# Side chains at the interface of a minibinder and a phage connector protein

The target is a phage gp6-like head-tail connector protein from Hyphomicrobiales: MNNIDLTRLVTAEGKQAAAYASLIATHTAAIQMHLDATAQQRQYDGIQTAVSYRDDPNPQFAAEAEALFVWRSAVWTYANAELENVQSGARIQPGIDELIGELPELVWP

The starting design is an 86-residue minibinder: LAELEEQVEGAERGEYDFDNTFLIYYFIRNLIAELEAEGSGEAKEIIKILNPFAKRLRKILQKKLQERKKRARKRRKKKKGGKDNQ

Structure prediction before any mutation:
Amino acid sequence: MNNIDLTRLVTAEGKQAAAYASLIATHTAAIQMHLDATAQQRQYDGIQTAVSYRDDPNPQFAAEAEALFVWRSAVWTYANAELENVQSGARIQPGIDELIGELPELVWP
Amino acid sequence: LAELEEQVEGAERGEYDFDNTFLIYYFIRNLIAELEAEGSGEAKEIIKILNPFAKRLRKILQKKLQERKKRARKRRKKKKGGKDNQ
């Protein structure tokens, strides 16, 4: 393989291409990182692991998993609504940091 | 790879904002995923170099998120949402 283009990925052109091609993908990845980091506050490996404890016999695990399950849904519901607003022109494209700051907050049980 | 290392060091020095730091991280994560799918010995060697870069950037990104939460808390004044998770 003589053309894994690492130079392209780190050049200004590579950065712009990633930002453009990945408006949805980069915001999605940042939200996923936020979800995982939040679950890791209680030492779960990530959000998917944490929500797998729904209905767990341990009542604290079950309560945390339920809160995370509901919260994850609220986060993606908000993010998808804002994406639709951007696509329709109702909203100017937010920065990644700005969007994360607008997401619903988790209330730990 | 030297250019990526310089960008990671620059991010550690605070030279990039959150969005640009995340873009570098995202590029590296995608490159790692492509190399994992390839699975060659050369790809595995490159992954060994890229994994530490990704880890360093993720740490910076998490720190920046924490700084943002502190500023947002000030703007919302005294509203302490939910429980304190000390």

The site is mostly helical, drawing on target residues from Ile4 to Ala19, Ala25 to Gln41 and Gly95 to Glu105. None of these binders has been made or tested, so structures and outcomes alike are computed.

Each step edits the incumbent, the best design so far, and is judged against it. Residues belong to the binder unless marked as the target's.

## Across the binder's helices and tail

Problem 1. Does R58Q sacrifice predicted binding strength?

Solution. No, it is roughly preserved. Glutamine removes a positive charge from helix 3, but neither design can be placed reliably on the target, so there are no contacts to compare. The start remains the incumbent.

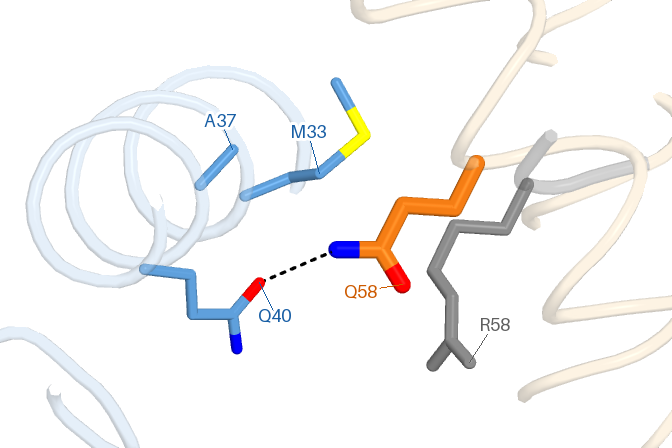
R58Q beside target Met33, Ala37 and Gln40, with the old side chain gray, the new one orange and target residues blue. Each close-up shows one of several predicted models, with close polar atoms joined by dashes; the text follows the consensus of the predictions, so the two can differ.

Problem 2. How should the E3Q, D19L, G82N variant rank against the incumbent in predicted binding?

Solution. Below it. Helices 1 and 2 each lose an acid, and the tail loses a flexible glycine. With no dependable placement before or after, the cause stays open.

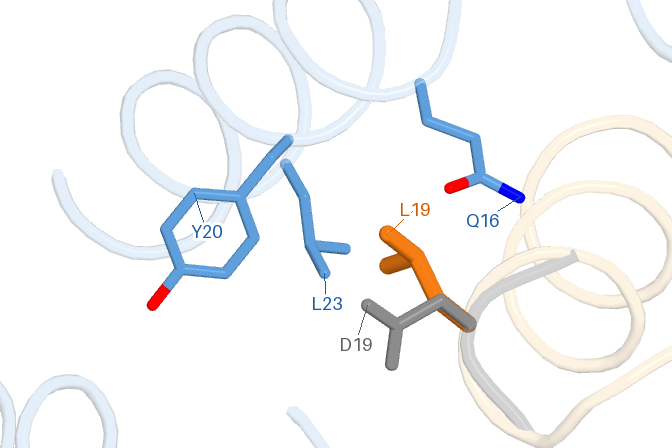
D19L with target Gln16, Tyr20 and Leu23, the old binder overlaid on the new pose.

Problem 3. True or false: E3L, F27I and N85M together would boost predicted affinity.

Solution. False; it goes down. Helix 1 and the tail gain hydrophobic side chains while helix 2 loses an aromatic ring. The binding mode is still uncertain, so contacts offer no explanation.

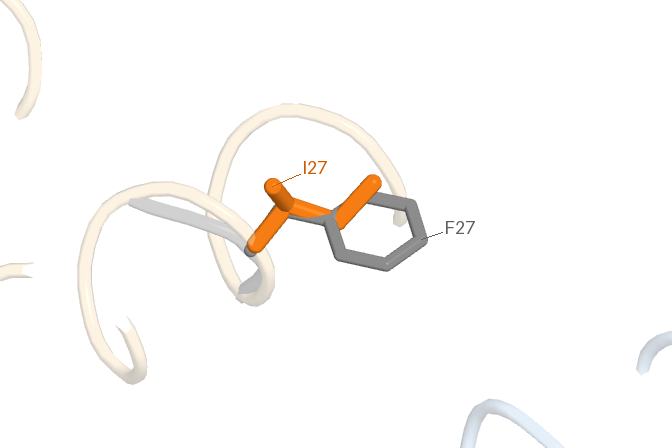
F27I, the old binder overlaid on the new pose, with no target residue near enough to draw.

## Around target Ile100

Problem 4. Does R68I cost the binder any predicted strength?

Solution. No, strength improves greatly, and this variant becomes the incumbent. The model now settles on a binding mode, with Ile68 of helix 3 against target Asp97 and Ile100. A compact hydrophobic side chain probably suits that spot better than a long, charged one, despite the nearby acid.

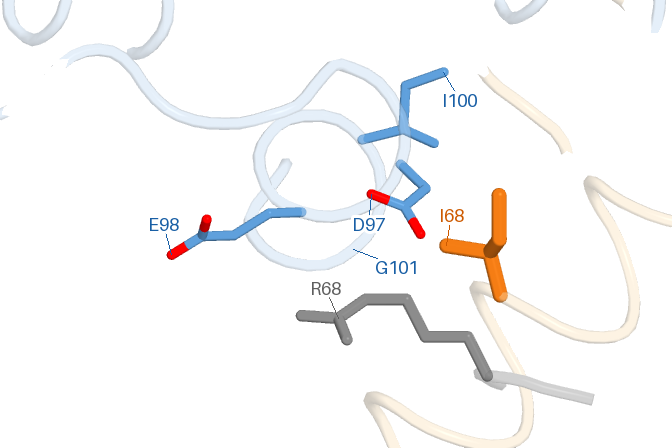
R68I with target Asp97, Glu98, Ile100 and Gly101.

Problem 5. Where should the F18H, Q62Y, K69F variant rank in modelled binding?

Solution. Far below the incumbent. Before the edits, Phe18 rests on target Ile96, Asp97 and Ile100, and Gln62 hydrogen-bonds to target Gln40. Lys69 lies against target His34 and Ile100, hydrogen-bonds to the backbone of target Ile100 and Leu103, and forms a salt bridge with target Glu105. The variant has no reliable placement. Phenylalanine cannot supply lysine's polar bonds, though any of the edits could contribute.

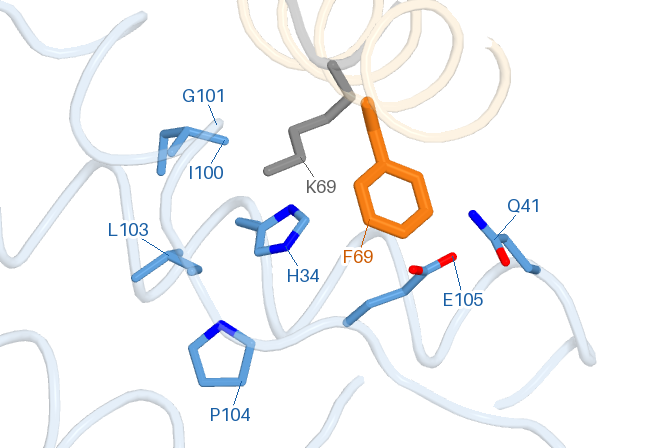
K69F with target His34, Ile100, Leu103 and Glu105.

Problem 6. True or false: I68V would raise computed affinity.

Solution. False; it falls. Valine still meets target Asp97 and Ile100, but Arg73 leaves target Glu105, and Arg76 loses its hydrogen bond to the backbone of target Leu103. Being a carbon smaller, valine may seat helix 3 less well.

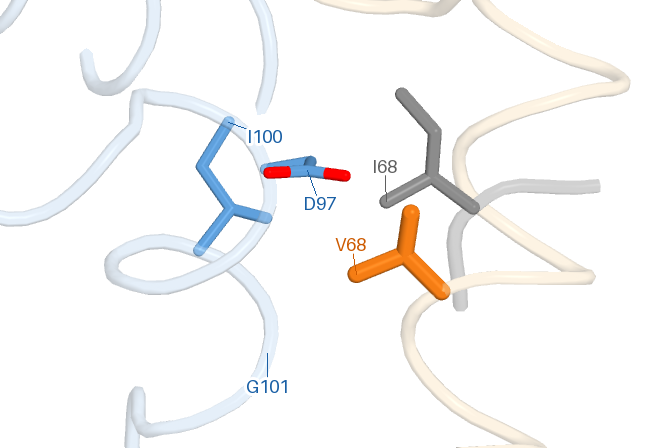
I68V with target Asp97, Ile100 and Gly101.

## Helix 2 and its neighbours

Problem 7. Do F22Q, L23H and Y26H sacrifice predicted strength?

Solution. Yes, a great deal. In the incumbent, Phe22 covers target Thr26, Ala29, Ala30 and Met33, Tyr26 leans on target Thr26 and Ala29, and Leu23 grazes that same threonine. With the edits, the binding mode becomes uncertain. More polar side chains plausibly suit this largely nonpolar patch poorly, but their separate effects are unknown.

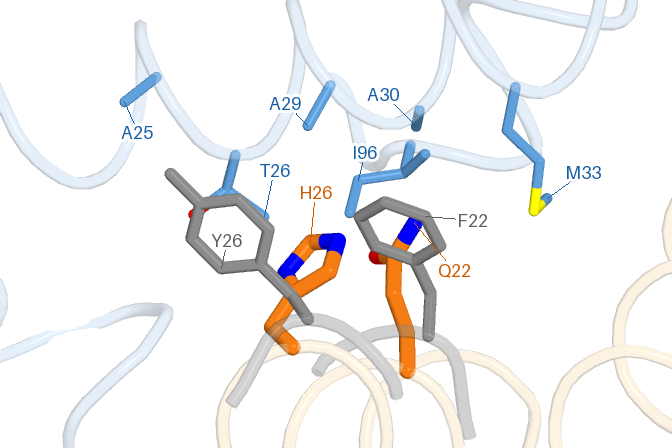
F22Q and Y26H overlaid on the earlier pose, with target Thr26, Ala29, Ala30 and Met33.

Problem 8. How should the E3I, N20T, Y25I variant rank in expected binding?

Solution. Far below the incumbent. Glu3 and Asn20 have no lasting target contact, and Tyr25 only brushes target Met33, yet the variant cannot be placed with confidence. These sparse contacts do not explain so large a loss.

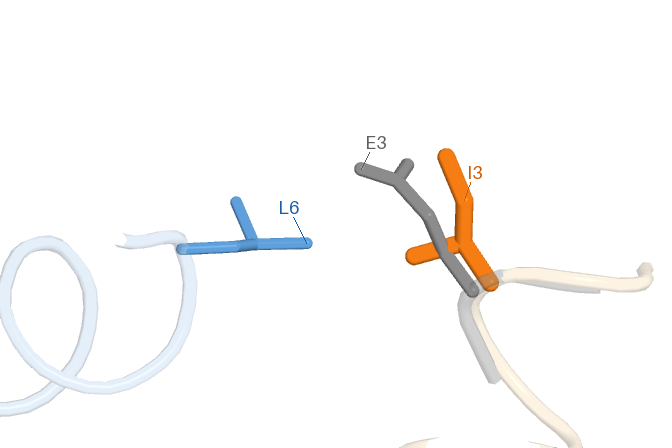
E3I overlaid on the earlier pose, with target Leu6.

Problem 9. True or false: I24T would boost predicted affinity.

Solution. False; it stays about level. Neither isoleucine nor the smaller, polar threonine engages the target steadily here. Arg76 loses its bond to the backbone of target Leu103 at no evident cost, and the incumbent stands.

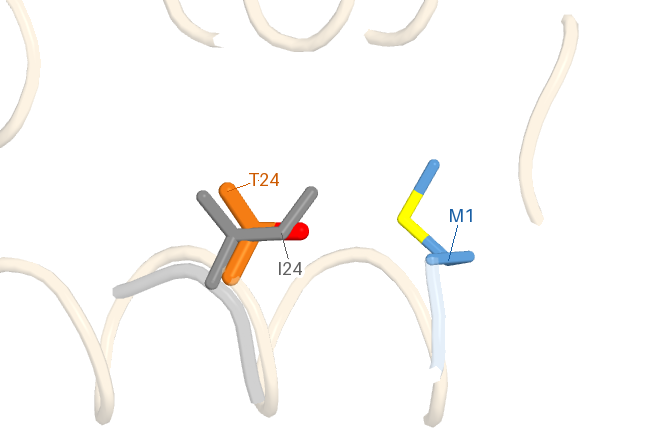
I24T with target Met1.

Problem 10. Do E3D, I24T and R58Q together give up predicted strength?

Solution. No, strength improves, and all three pass into the new incumbent. Asp3 skims target Thr7 and Val10, and Thr24 hydrogen-bonds to target Lys15, where their predecessors had no steady contact. Gln58 trades arginine's hydrogen bond to target Gln40 for a light touch on target Met33, and Leu23 gains packing against target Ala19. The threonine hydroxyl may help, but I24T and R58Q were each neutral in earlier backgrounds and E3D is untested alone, so no single edit earns the credit.

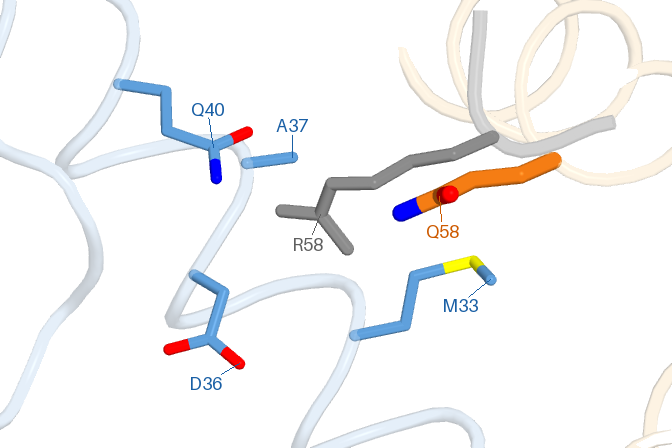
R58Q with target Met33, Asp36, Ala37 and Gln40.

Problem 11. Where does the D3E, T24I, Y26D variant rank in predicted binding?

Solution. Far below the incumbent. Glu3 still grazes target Val10, but Ile24 cannot hydrogen-bond to target Lys15. Tyr26 spans target Ala25, Thr26 and Ala29, whereas Asp26 scarcely reaches the last of these. Replacing a broad ring with a short acid probably hurts, although the two reversions cloud the comparison.

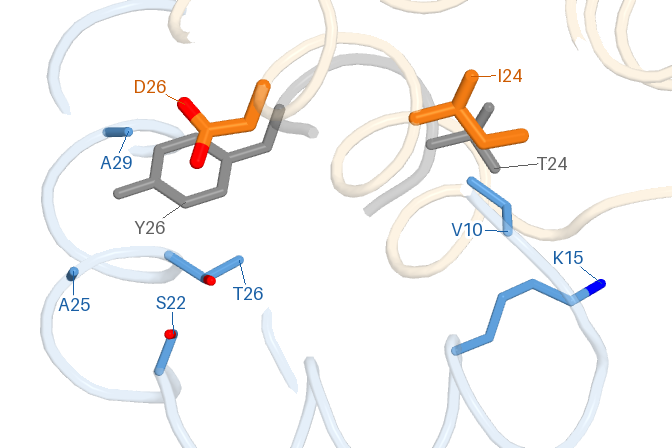
Y26D and T24I with target Lys15, Ala25, Thr26 and Ala29.

Problem 12. True or false: Q7F, F18V and F22Y would increase modelled affinity.

Solution. False; it drops sharply. In the incumbent, Gln7 of helix 1 sits against target Val10 and hydrogen-bonds to its backbone and to target Lys15. The variant lacks a dependable binding mode. Phe7 cannot form those bonds, Val18 offers less surface to the patch around target Ile96, and Tyr22 adds a hydroxyl to a ring that faces mostly nonpolar residues. Any of these could matter.

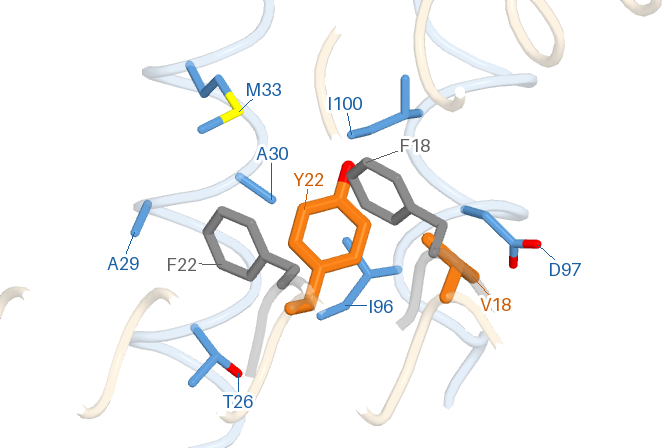
F22Y and F18V overlaid on the earlier pose, with target Ala29, Met33, Ile96 and Ile100.

Problem 13. Does L23T sacrifice computed binding strength?

Solution. No, it holds about steady. Leu23 contacts target Ala19, while Thr23 meets target Lys15 instead. One contact may compensate for the other, and the incumbent keeps leucine.

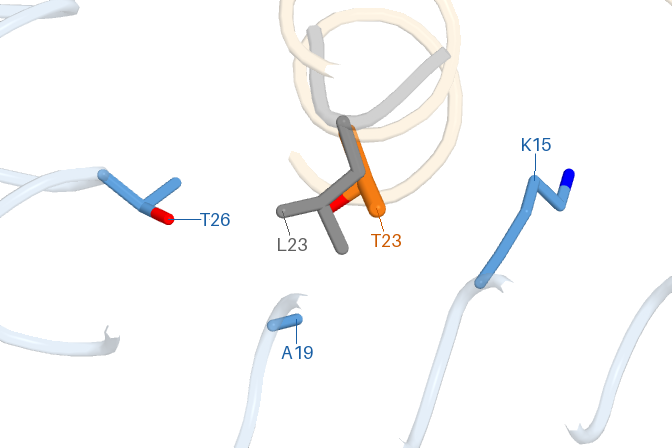
L23T with target Lys15, Ala19 and Thr26.

## The faces of helices 2 and 3

Problem 14. How should F22H rank against the incumbent in predicted binding?

Solution. Far below it. Phenylalanine's fit over target Thr26, Ala29, Ala30 and Met33 gives way to an uncertain placement. Histidine is aromatic too, but is probably too small or too polar for this surface.

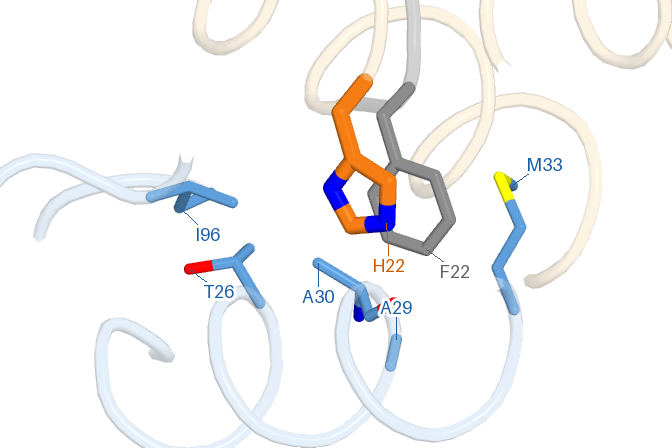
F22H with target Thr26, Ala29, Ala30 and Met33.

Problem 15. True or false: A72Y would boost expected affinity.

Solution. False; it stays about level, and alanine is retained. Either side chain rests on target Gly101 from helix 3, while the variant loses the contact between Phe18 and target Ile100. The larger ring finds no new partner, which may be why it adds nothing.

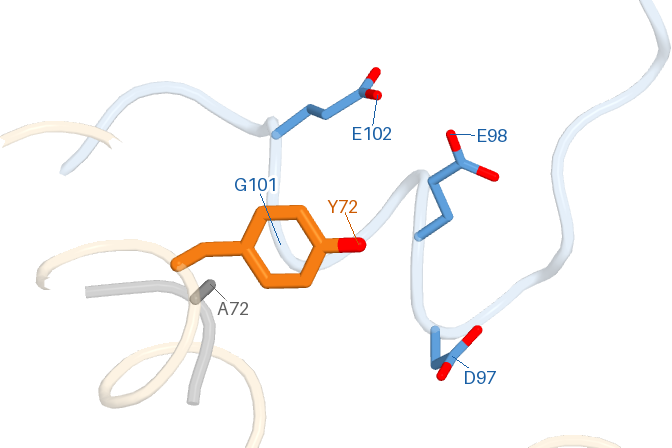
A72Y with target Asp97, Glu98, Gly101 and Glu102.

Problem 16. Does F22L sacrifice predicted strength?

Solution. Yes, heavily. With leucine replacing the ring that spans target Thr26 to Met33, the model no longer places the binder reliably. Hydrophobicity alone seems insufficient: taken with F22H, this suggests a need for a broad, flat, nonpolar side chain.

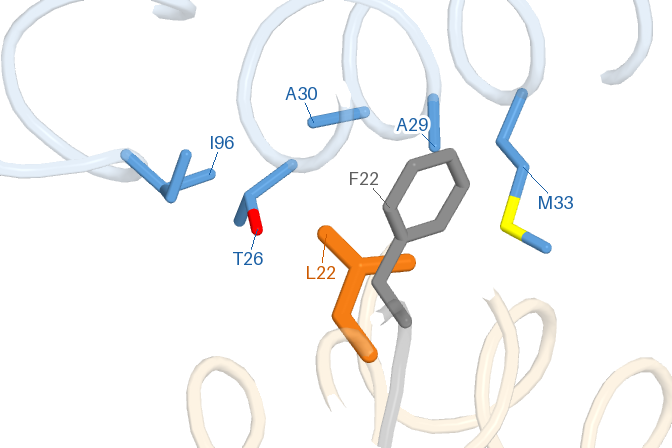
F22L with target Thr26, Ala29, Ala30 and Met33.

Problem 17. Where should I68K rank in computed binding?

Solution. Far below the incumbent. Ile68 nestles against target Asp97 and Ile100, whereas lysine, like the original arginine, leaves the binding mode unresolved. Nonpolar packing appears to count for more here than a possible salt bridge.

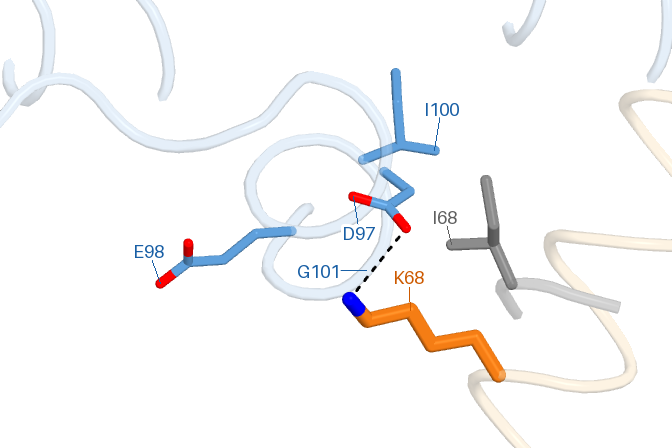
I68K with target Asp97, Glu98, Ile100 and Gly101.

Problem 18. True or false: Q7M, D19Y and K69T would improve predicted affinity.

Solution. False; it falls steeply. Met7 loses glutamine's hold on target Val10 and Lys15. Tyr19 still touches target Ile96 and removes a like charge near target Asp97, but forfeits aspartate's hydrogen bonds to their backbone. Thr69 merely brushes target His34, without lysine's backbone bonds or salt bridge. The binder shifts, parting Phe18 from target Asp97, Leu23 from target Ala19 and Thr24 from target Lys15. Lost polar anchors are a likely cause, though none is isolated.

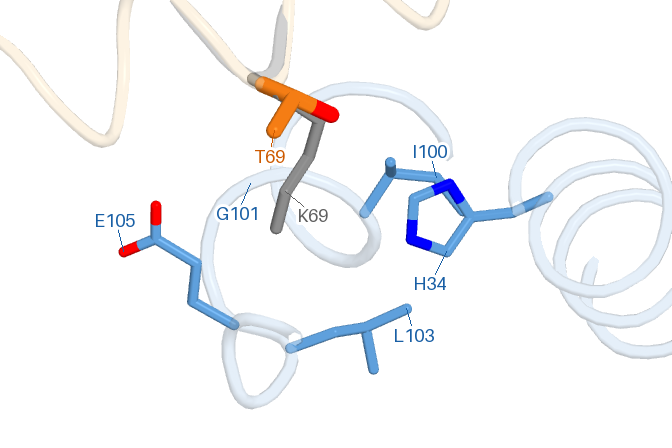
K69T with target His34, Ile100, Leu103 and Glu105.

Problem 19. Does Q62V sacrifice modelled binding strength?

Solution. No, strength improves greatly, making this variant the incumbent. On helix 3, glutamine's hydrogen bond to target Gln40 is replaced by valine's packing against target Ala37. That bond may have been worth little in competition with water, whereas valine can bury nonpolar surface against alanine's methyl group.

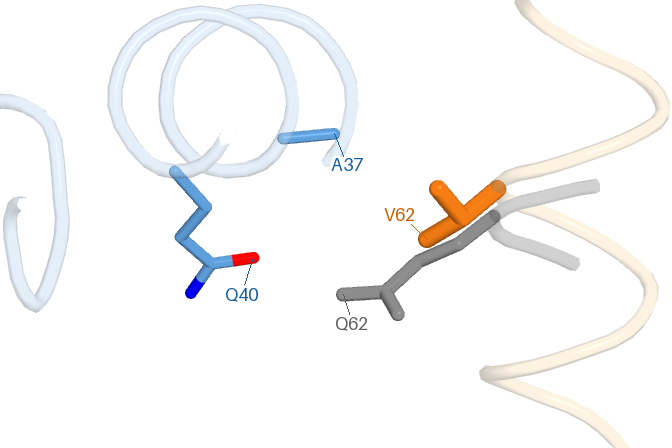
Q62V with target Ala37 and Gln40.

## The whole interface

The best design carries E3D, I24T, R58Q, Q62V and R68I, and is predicted to bind far better than the start: LADLEEQVEGAERGEYDFDNTFLTYYFIRNLIAELEAEGSGEAKEIIKILNPFAKRLQKILVKKLQEIKKRARKRRKKKKGGKDNQ

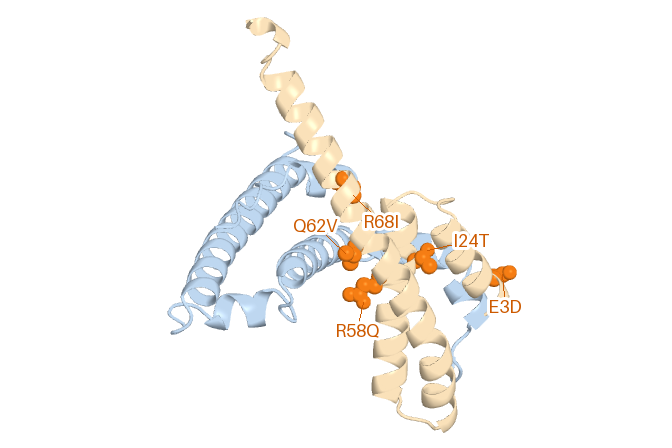
The final complex, with the target pale blue, the binder pale orange and side chains that differ from the start as orange spheres.

The predictions favor compact hydrophobic side chains on helix 3, with Val62 against target Ala37 and Ile68 against target Asp97 and Ile100. On helix 2, they favor Phe22 across target Thr26, Ala29, Ala30 and Met33. Single edits support each of these choices.

Less directly, contacts and combined edits favor keeping the rings of Phe18 and Tyr26, along with polar anchors: Gln7 at the backbone of target Val10, Asp19 at the backbone of target Ile96 and Asp97, Thr24 at target Lys15, and Lys69 at target Glu105, where Arg73 and Arg76 also form salt bridges. Binder position 23 tolerates threonine, and position 72 tyrosine, without predicted gain.

The predictions argue against a positive charge or the smaller valine at binder position 68, against histidine or leucine at position 22, and against replacing several polar anchors at once.